# Reading an antibody interface on an ASCH domain protein

A helical tyrosine, flanked by a lysine, acidic side chains and a partly hydrophobic strand, marks this site on an ASCH domain-containing protein from Methanobacteriaceae. The binder is an antibody Fv. Every structure and outcome here is a computed view of the interface, with no laboratory measurement behind it.

Target sequence: MAKIAFYRVSGSKKKDKLIEVDDKYIGLQNRREGALIVKFRGPEDDLMEIHDFFQALDDAESVPVDIDSTGPVEYYFRGISPLSDETDEGLPIKTFDVTLQLRRELL

Starting design: VH: QVQLQQSAAELARPGASVKMSCKASGYIFTDYDMHWVKQRPGQGLEWIGYIDPENGKTEYNQNFKDKTTLTADKSSSTAYMQLNSLTSEDSAVYYCARQGLRGKLTYWGQGTLVTVSA VL: DIVLTQSPASLAVSLGQRATISCRASESLDKVDYDYLNWFQQTPGQPPKLLIYGASRLYSGVPARFSGSGSGTDFSLNIHPMEEDDTAMYFCQQSSKRPLTFGGGTKLEIK

A model of the two together, with the target as the first chain:
Amino acid sequence: MAKIAFYRVSGSKKKDKLIEVDDKYIGLQNRREGALIVKFRGPEDDLMEIHDFFQALDDAESVPVDIDSTGPVEYYFRGISPLSDETDEGLPIKTFDVTLQLRRELL
Amino acid sequence: QVQLQQSAAELARPGASVKMSCKASGYIFTDYDMHWVKQRPGQGLEWIGYIDPENGKTEYNQNFKDKTTLTADKSSSTAYMQLNSLTSEDSAVYYCARQGLRGKLTYWGQGTLVTVSA
Amino acid sequence: DIVLTQSPASLAVSLGQRATISCRASESLDKVDYDYLNWFQQTPGQPPKLLIYGASRLYSGVPARFSGSGSGTDFSLNIHPMEEDDTAMYFCQQSSKRPLTFGGGTKLEIK
């Protein structure tokens, strides 16, 4: 099963420095020059856990990303959307977006 | 709301096979792996394996690899487990459980009791 | 395979007191400051119910009197104060490596 590992280098009060997310929680990735926009999708409880991980980040904070254990690539946090309600195949799901930036000079 | 409804208890004779089901509702069946767990009285819990319902990929605990077959039917949102060559050691409750984030086994079926008697 | 050793096998605790259950893993369950150790409660005739994940994180809807601690190979589940509804079997479970494995269980009851 493919996994995407998101790291953070800072934290307080026992914050996770890593969250591993199966690709089934990722509905869309959009990669344009220097940016990675990740749409997360899934049930509310799992999505809230993922959302809380990113919600704690500061703008431009380093977020190394490792896709399928190929090695981490450093990105910088740019933003997170609120949790939104959606319907998939007639079933309720939650979604949100995270924007990461590869090039530091674009921050 | 997520539910896993398992098939009724089975009574079988040694050497036979049984096939039990786990019907999922309240979520997209193909989006999450389905795990199976055995519980014998007095022996606790043993992980059997999982199936990815999207592509049918399985992984088995080595102890169950020759005993069990896991399958899934996308159209009915149902996972199946077949036990072959039954012995008294196969008498147990068998649970299906859906994997959540970080490998958590978050939602469980009510269990299917298998009784093997001569 | 990772072996999880629970102790004690059986425990009786007075209402309102503290129950402590231990789980020791045969190898570290840590990956980058996350411990892949979960705790389950099982009442008779029911499937296991997730209580704690990541060694110390309380699952949604679980009462705050449950807490988990430890890291690496040594973990504990605490119940304080002990209530009547807490009479059950308790299992630790690891998801660091396949095959997934469970501890042998601890029977907890009111003294």

The prefixes H: and L: mark the antibody's heavy and light chains, and unprefixed residues belong to the target. Numbering is sequential along each chain. Each round is compared with the parent sequence, the best design so far, which carries forward unless replaced.

## The heavy-chain loops and their neighbors

Round 1. H:Arg102 forms salt bridges with Asp16 and Glu49, hydrogen-bonds to the Leu18 backbone and rests against Ile19. What does H:Arg102Ser do?

Prediction: Computed binding goes down, and no reliable pose emerges. Serine probably lacks the reach and charge to engage these acids.

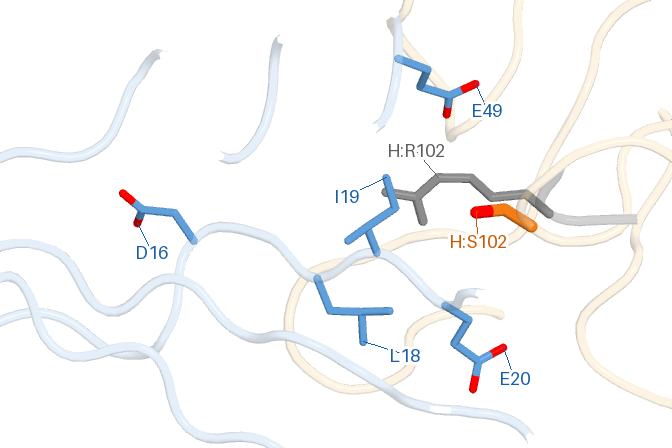
H:Arg102Ser, with the old side chain gray, the new one orange, and target Asp16, Leu18, Ile19 and Glu49 blue. Each close-up shows one of several predicted models, with close polar atoms joined by dashes; some don't hold up in repeat predictions, and the text doesn't count them.

Round 2. H:Tyr32 lies against Tyr25 and Pro43, while L:Lys31 grazes Leu18 and Glu20. How does H:Tyr32Trp with L:Lys31Arg fare?

Prediction: The pair scores far below the parent sequence, and its placement is uncertain. Tryptophan may be too bulky here, though neither mutation is tested alone.

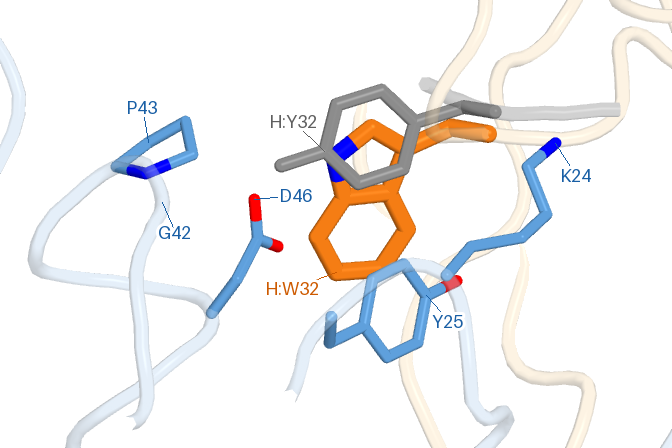
H:Tyr32Trp beside target Tyr25 and Pro43.

Round 3. H:Gln99 hydrogen-bonds to Asp22. What follows from H:Gln99Asn?

Prediction: Predicted affinity is about the same. The shorter amide holds no steady contact, suggesting that this hydrogen bond contributes little.

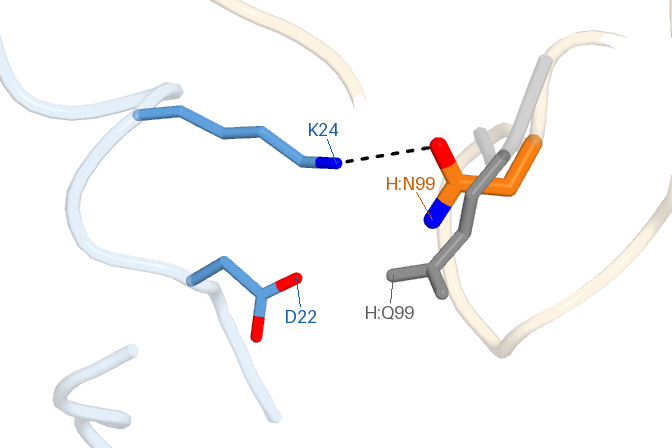
H:Gln99Asn near target Asp22 and Lys24.

Round 4. H:Leu101 nestles among Val21, Tyr25, Asp46, Glu49 and Ile50, H:Pro53 brushes Lys24, and framework residue L:Tyr53 leans on Glu49. What happens with H:Pro53Ile, H:Leu101Gly and L:Tyr53Arg?

Prediction: The calculation strongly disfavors the combination and finds no dependable pose. Glycine would leave leucine's pocket empty, a plausible cause, but the other mutations may contribute.

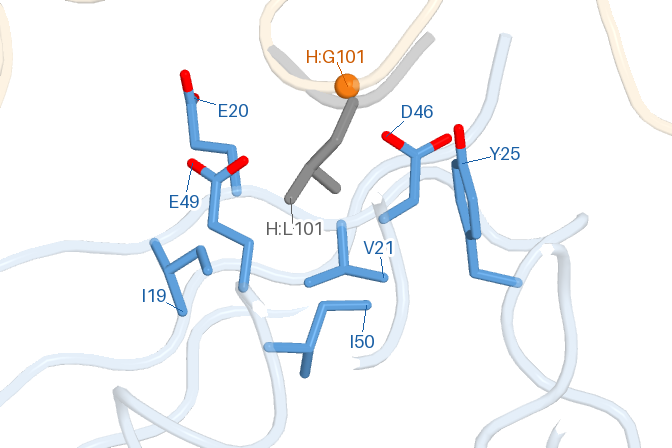
H:Leu101Gly laid onto the parent pose, among target Val21, Tyr25 and Ile50.

## CDR-L1 and the rim

Round 5. L:Val32 touches Tyr7 and Leu18. What is the effect of L:Val32Tyr?

Prediction: The variant is expected to be a stronger binder and becomes the parent sequence. Tyrosine keeps those contacts and adds Lys17, probably covering more nonpolar surface with its ring. Elsewhere, L:Arg57 gains a salt bridge to Glu49.

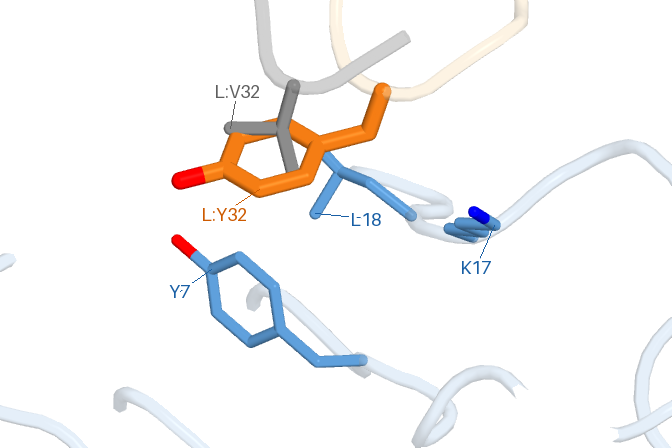
L:Val32Tyr beside target Tyr7, Lys17 and Leu18.

Round 6. L:Asp33 forms a salt bridge with Lys17. How does L:Asp33Gly compare?

Prediction: It scores about level and is not kept. Glycine only skims Lys15 and Asp16, while L:Tyr34 settles against Asp16, perhaps offsetting the lost bridge.

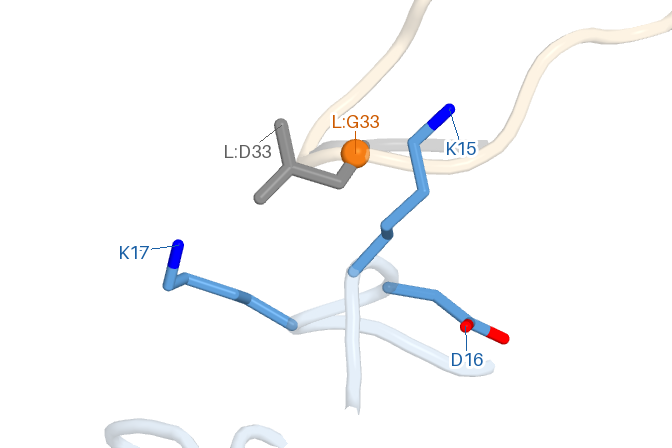
L:Asp33Gly near target Lys15, Asp16 and Lys17.

Round 7. H:Gly26 just reaches Leu91, and L:Lys31 now has no steady partner. What comes of H:Gly26Phe with L:Lys31Gln?

Prediction: Computed binding is essentially unchanged, so the parent sequence stays. L:Asp33 picks up Lys15, but neither new side chain engages further, as would suit peripheral positions.

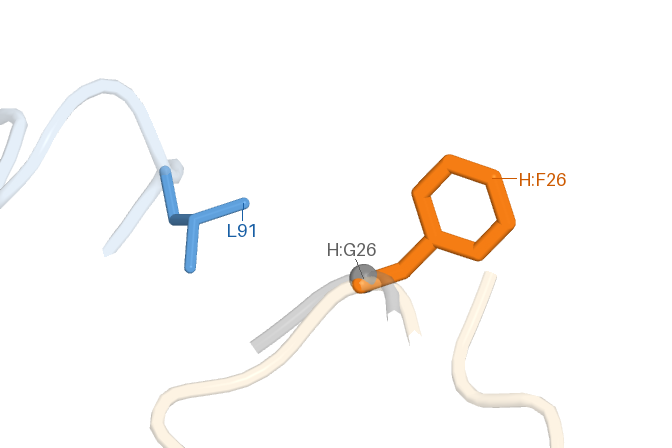
H:Gly26Phe near target Leu91.

## Around Lys24 and Tyr25

Round 8. H:Asp52 pairs with Lys24, while H:Arg102 engages Glu49, Ile19 and the Leu18 backbone. What do H:Asp52Tyr and H:Arg102Val do together?

Prediction: Predicted affinity is far lower, with no trustworthy pose. Each mutation removes a charge that complements the target, so either or both could be responsible.

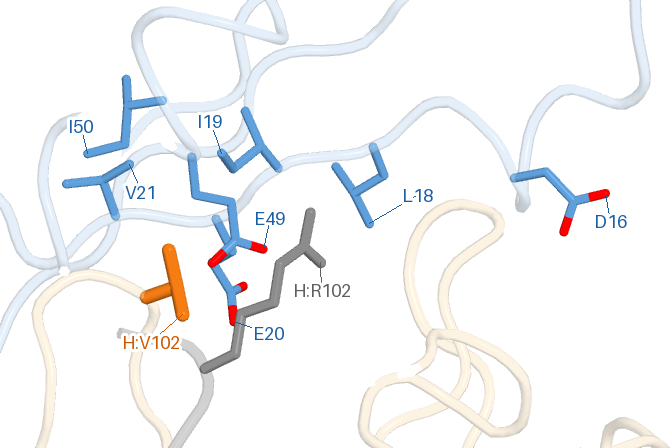
H:Arg102Val near target Asp16, Leu18, Ile19 and Glu49.

Round 9. H:Asp33 also pairs with Lys24, and L:Tyr32 covers Tyr7, Lys17 and Leu18. Where does H:Asp33Ala with L:Tyr32Val land?

Prediction: It scores far below the parent sequence and cannot be placed reliably. The starting design holds a pose with this valine, so removing a polar partner of Lys24 probably adds to the cost of losing the ring.

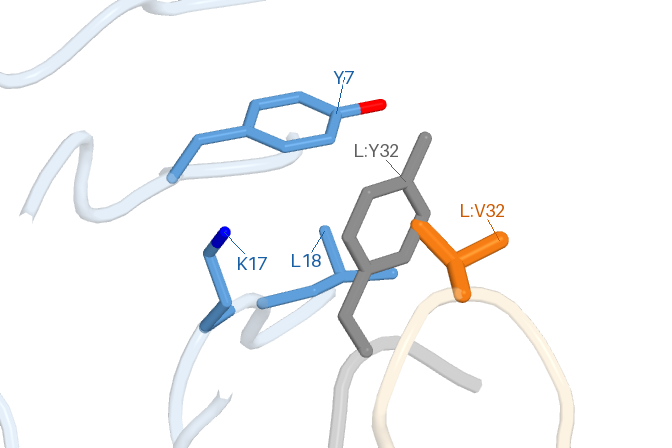
L:Tyr32Val beside target Tyr7, Lys17 and Leu18.

Round 10. H:Gly100 lightly touches Tyr25 and Asp46. What does H:Gly100Arg bring?

Prediction: This is expected to be a much weaker binder, and its pose is unresolved. There is probably no room for arginine, or the loop may need glycine's backbone flexibility.

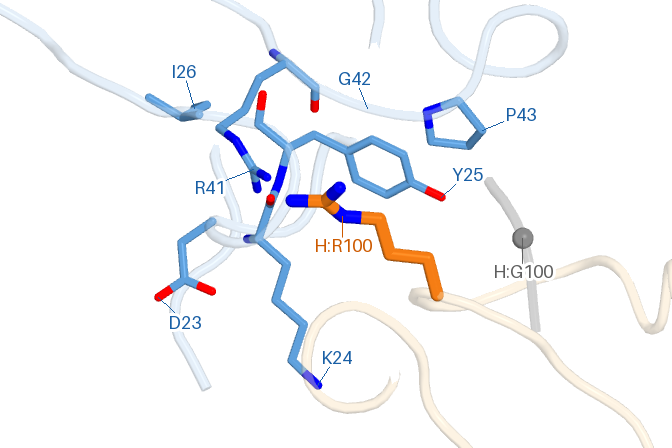
H:Gly100Arg laid onto the parent pose, near target Lys24, Tyr25 and Arg41.

## The light-chain loops

Round 11. L:Tyr32 lies across Tyr7, Lys17 and Leu18, L:Asp33 pairs with Lys17, and L:Tyr34 grazes Glu49. How do L:Tyr32Arg, L:Asp33Glu and L:Tyr34His fare?

Prediction: Computed binding goes down sharply, leaving no clear pose. Arginine beside Lys17 may trade aromatic packing for charge repulsion, although its share cannot be separated.

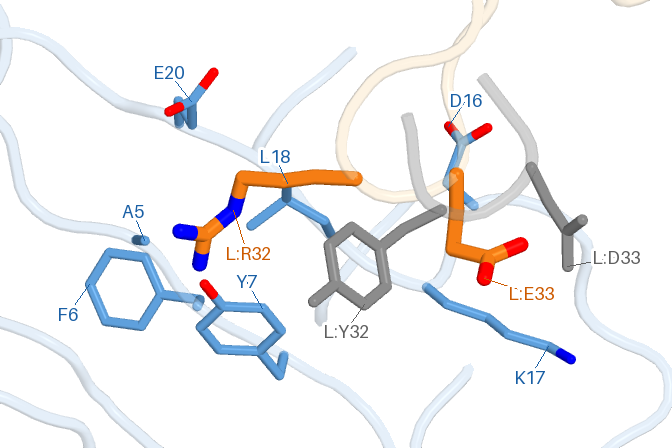
L:Tyr32Arg and L:Asp33Glu laid onto the parent pose, near target Tyr7, Lys17 and Leu18.

Round 12. L:Tyr32 covers that same patch, and L:Arg57 bridges to Glu49. What results from L:Tyr32Val with L:Arg57Lys?

Prediction: The pair is heavily disfavored by the calculation. Valine still reaches the patch, but lysine loses the bridge and merely brushes Asp16, while H:Ile28 leaves Glu89. Reduced packing and lost charge pairing may add together.

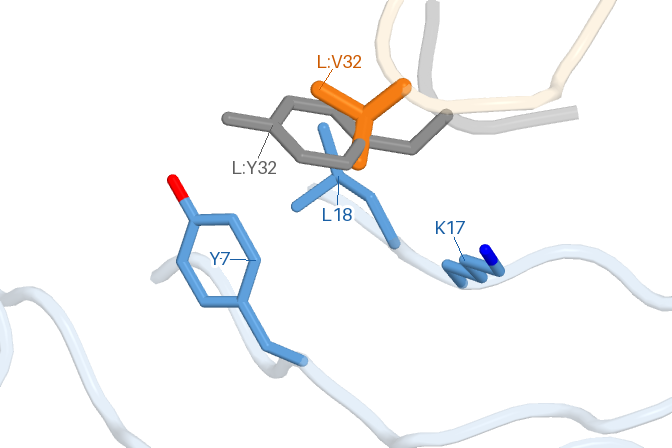
L:Tyr32Val against target Tyr7, Lys17 and Leu18.

## CDR-H1, CDR-H3 and the Lys17 patch

Round 13. H:Tyr32 rests on Tyr25 and Pro43, and H:Asp33 forms a salt bridge with Lys24. What happens with H:Tyr32Asn and H:Asp33Asn?

Prediction: Predicted affinity is higher, and both mutations enter the parent sequence. Their contacts are faint: H:Asn32 with Lys24, Tyr25 and Asp46, and H:Asn33 with Met1 and Lys24. The H:Thr30 backbone gains a hydrogen bond to Lys24, H:Ile28 shifts from Glu89 to Leu91, and L:Arg57 loses Glu49. These changes do not clearly explain the gain.

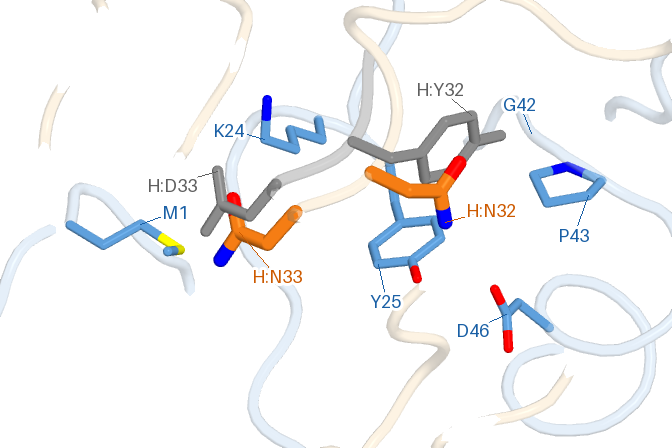
H:Tyr32Asn and H:Asp33Asn near target Met1, Lys24, Tyr25 and Asp46.

Round 14. H:Leu101 sits among Tyr25, Asp46, Glu49 and Ile50, H:Arg102 bridges Asp16 and Glu49, and L:Asp33 touches Lys17. How do H:Leu101His, H:Arg102Lys and L:Asp33Lys compare?

Prediction: The variant scores far below the parent sequence, without a settled pose. Histidine may be too polar for the pocket, H:Lys102 may miss arginine's hydrogen bonds, and L:Lys33 could repel Lys17.

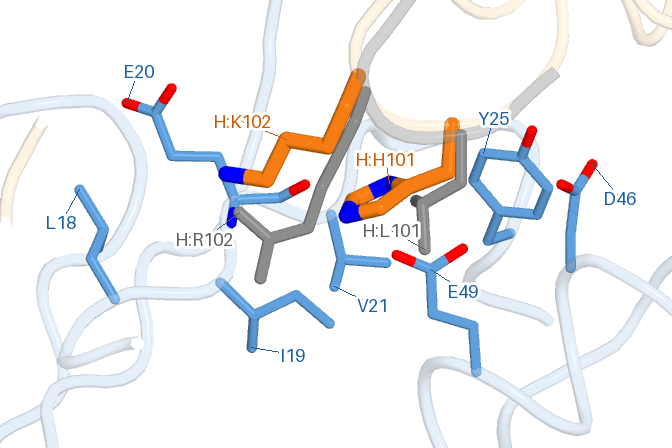
H:Leu101His and H:Arg102Lys laid onto the parent pose, near target Leu18, Tyr25, Asp46 and Glu49.

Round 15. L:Tyr32 contacts Tyr7, Lys17 and Leu18, and now shares a backbone hydrogen bond with Lys17. What does L:Tyr32Val do alone?

Prediction: Computed binding goes down. Valine keeps Lys17 and Leu18 but loses Tyr7 and the hydrogen bond. New contacts from H:Arg102 to Ile19 and from L:Lys31 to Leu18 and Glu20 apparently cannot make up for the ring.

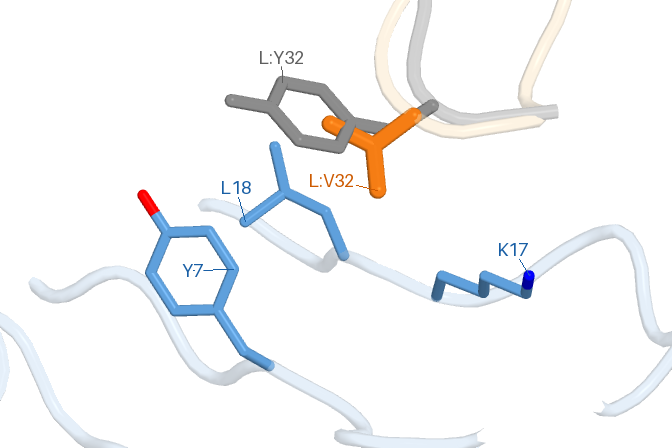
L:Tyr32Val with target Tyr7, Lys17 and Leu18.

## The Tyr25 pocket and its surroundings

Round 16. The H:Thr30 backbone bonds to Lys24, and H:Leu101 occupies the pocket, its backbone bonded to Tyr25 and Asp46. What follows from H:Thr30Gln with H:Leu101Tyr?

Prediction: Predicted affinity is much lower. The old contacts persist, and new hydrogen bonds join glutamine to Glu89 and tyrosine to the Glu20 backbone, so contacts alone do not explain the drop. Burying the hydroxyl may be costly, but glutamine could also be responsible.

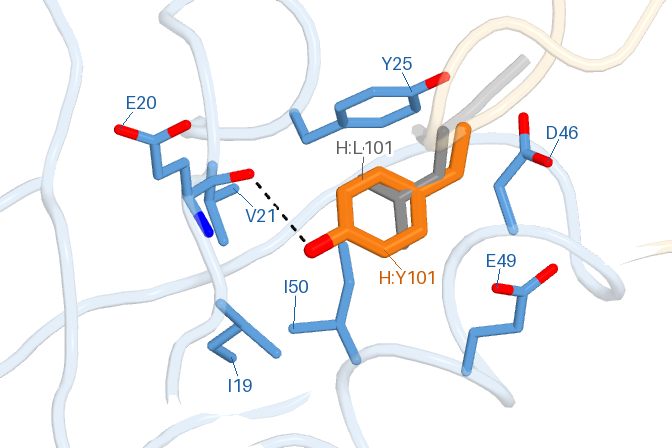
H:Leu101Tyr among target Glu20, Tyr25, Asp46 and Ile50.

Round 17. H:Asn32 skims Lys24, Tyr25 and Asp46, H:Glu54 grazes Lys24, and H:Leu101 contacts Tyr25, Asp46, Glu49 and Ile50. What comes of H:Asn32His, H:Glu54Lys and H:Leu101Phe?

Prediction: The combination is favored by the calculation and becomes the parent sequence. Phenylalanine keeps leucine's contacts and adds Ile19, Glu20 and Val21, histidine lies against Tyr25 and Pro43, and lysine finds no steady partner. H:Asn33 gains a hydrogen bond to Lys24, and L:Tyr53 meets Glu49. Fuller nonpolar packing is a plausible reason, though no mutation is isolated.

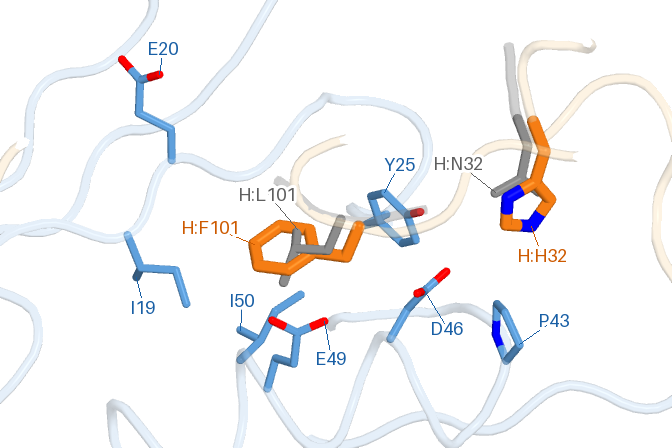
H:Leu101Phe and H:Asn32His among target Ile19, Tyr25, Pro43 and Ile50.

## The whole interface

The round 17 design is the best overall, with predicted affinity far higher than at the start. It carries H:Tyr32His, H:Asp33Asn, H:Glu54Lys, H:Leu101Phe and L:Val32Tyr.

Final design: VH: QVQLQQSAAELARPGASVKMSCKASGYIFTDHNMHWVKQRPGQGLEWIGYIDPKNGKTEYNQNFKDKTTLTADKSSSTAYMQLNSLTSEDSAVYYCARQGFRGKLTYWGQGTLVTVSA VL: DIVLTQSPASLAVSLGQRATISCRASESLDKYDYDYLNWFQQTPGQPPKLLIYGASRLYSGVPARFSGSGSGTDFSLNIHPMEEDDTAMYFCQQSSKRPLTFGGGTKLEIK

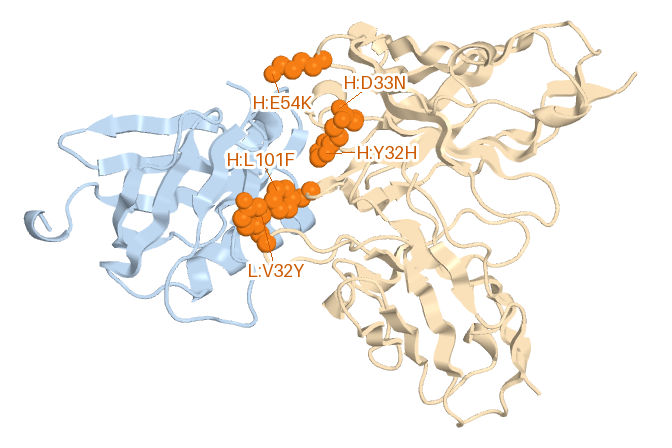
The final complex, with the target pale blue, the binder pale orange and side chains that differ from the start as orange spheres.

The predictions favor a CDR-H3 with compact H:Gly100, hydrophobic H:Phe101 in the Tyr25 pocket, and positive H:Arg102 and H:Lys104 facing Asp16, Asp46 and Glu49. They also favor aromatic L:Tyr32 over Tyr7, Lys17 and Leu18, the only gain traced to a single mutation. The best model meets Lys24 with acidic H:Asp52 and polar H:Asn33, rests H:His32 on Tyr25 and Pro43, and pairs H:Asp31 with Arg41 and L:Arg57 with Asp16.

Taken singly, the predictions argue against H:Arg100, H:Ser102 and L:Val32. With less certainty, since the mutations come in groups, they also advise avoiding H:Trp32, the removal of Lys24's polar partners, and glycine or a polar ring in place of H:Leu101.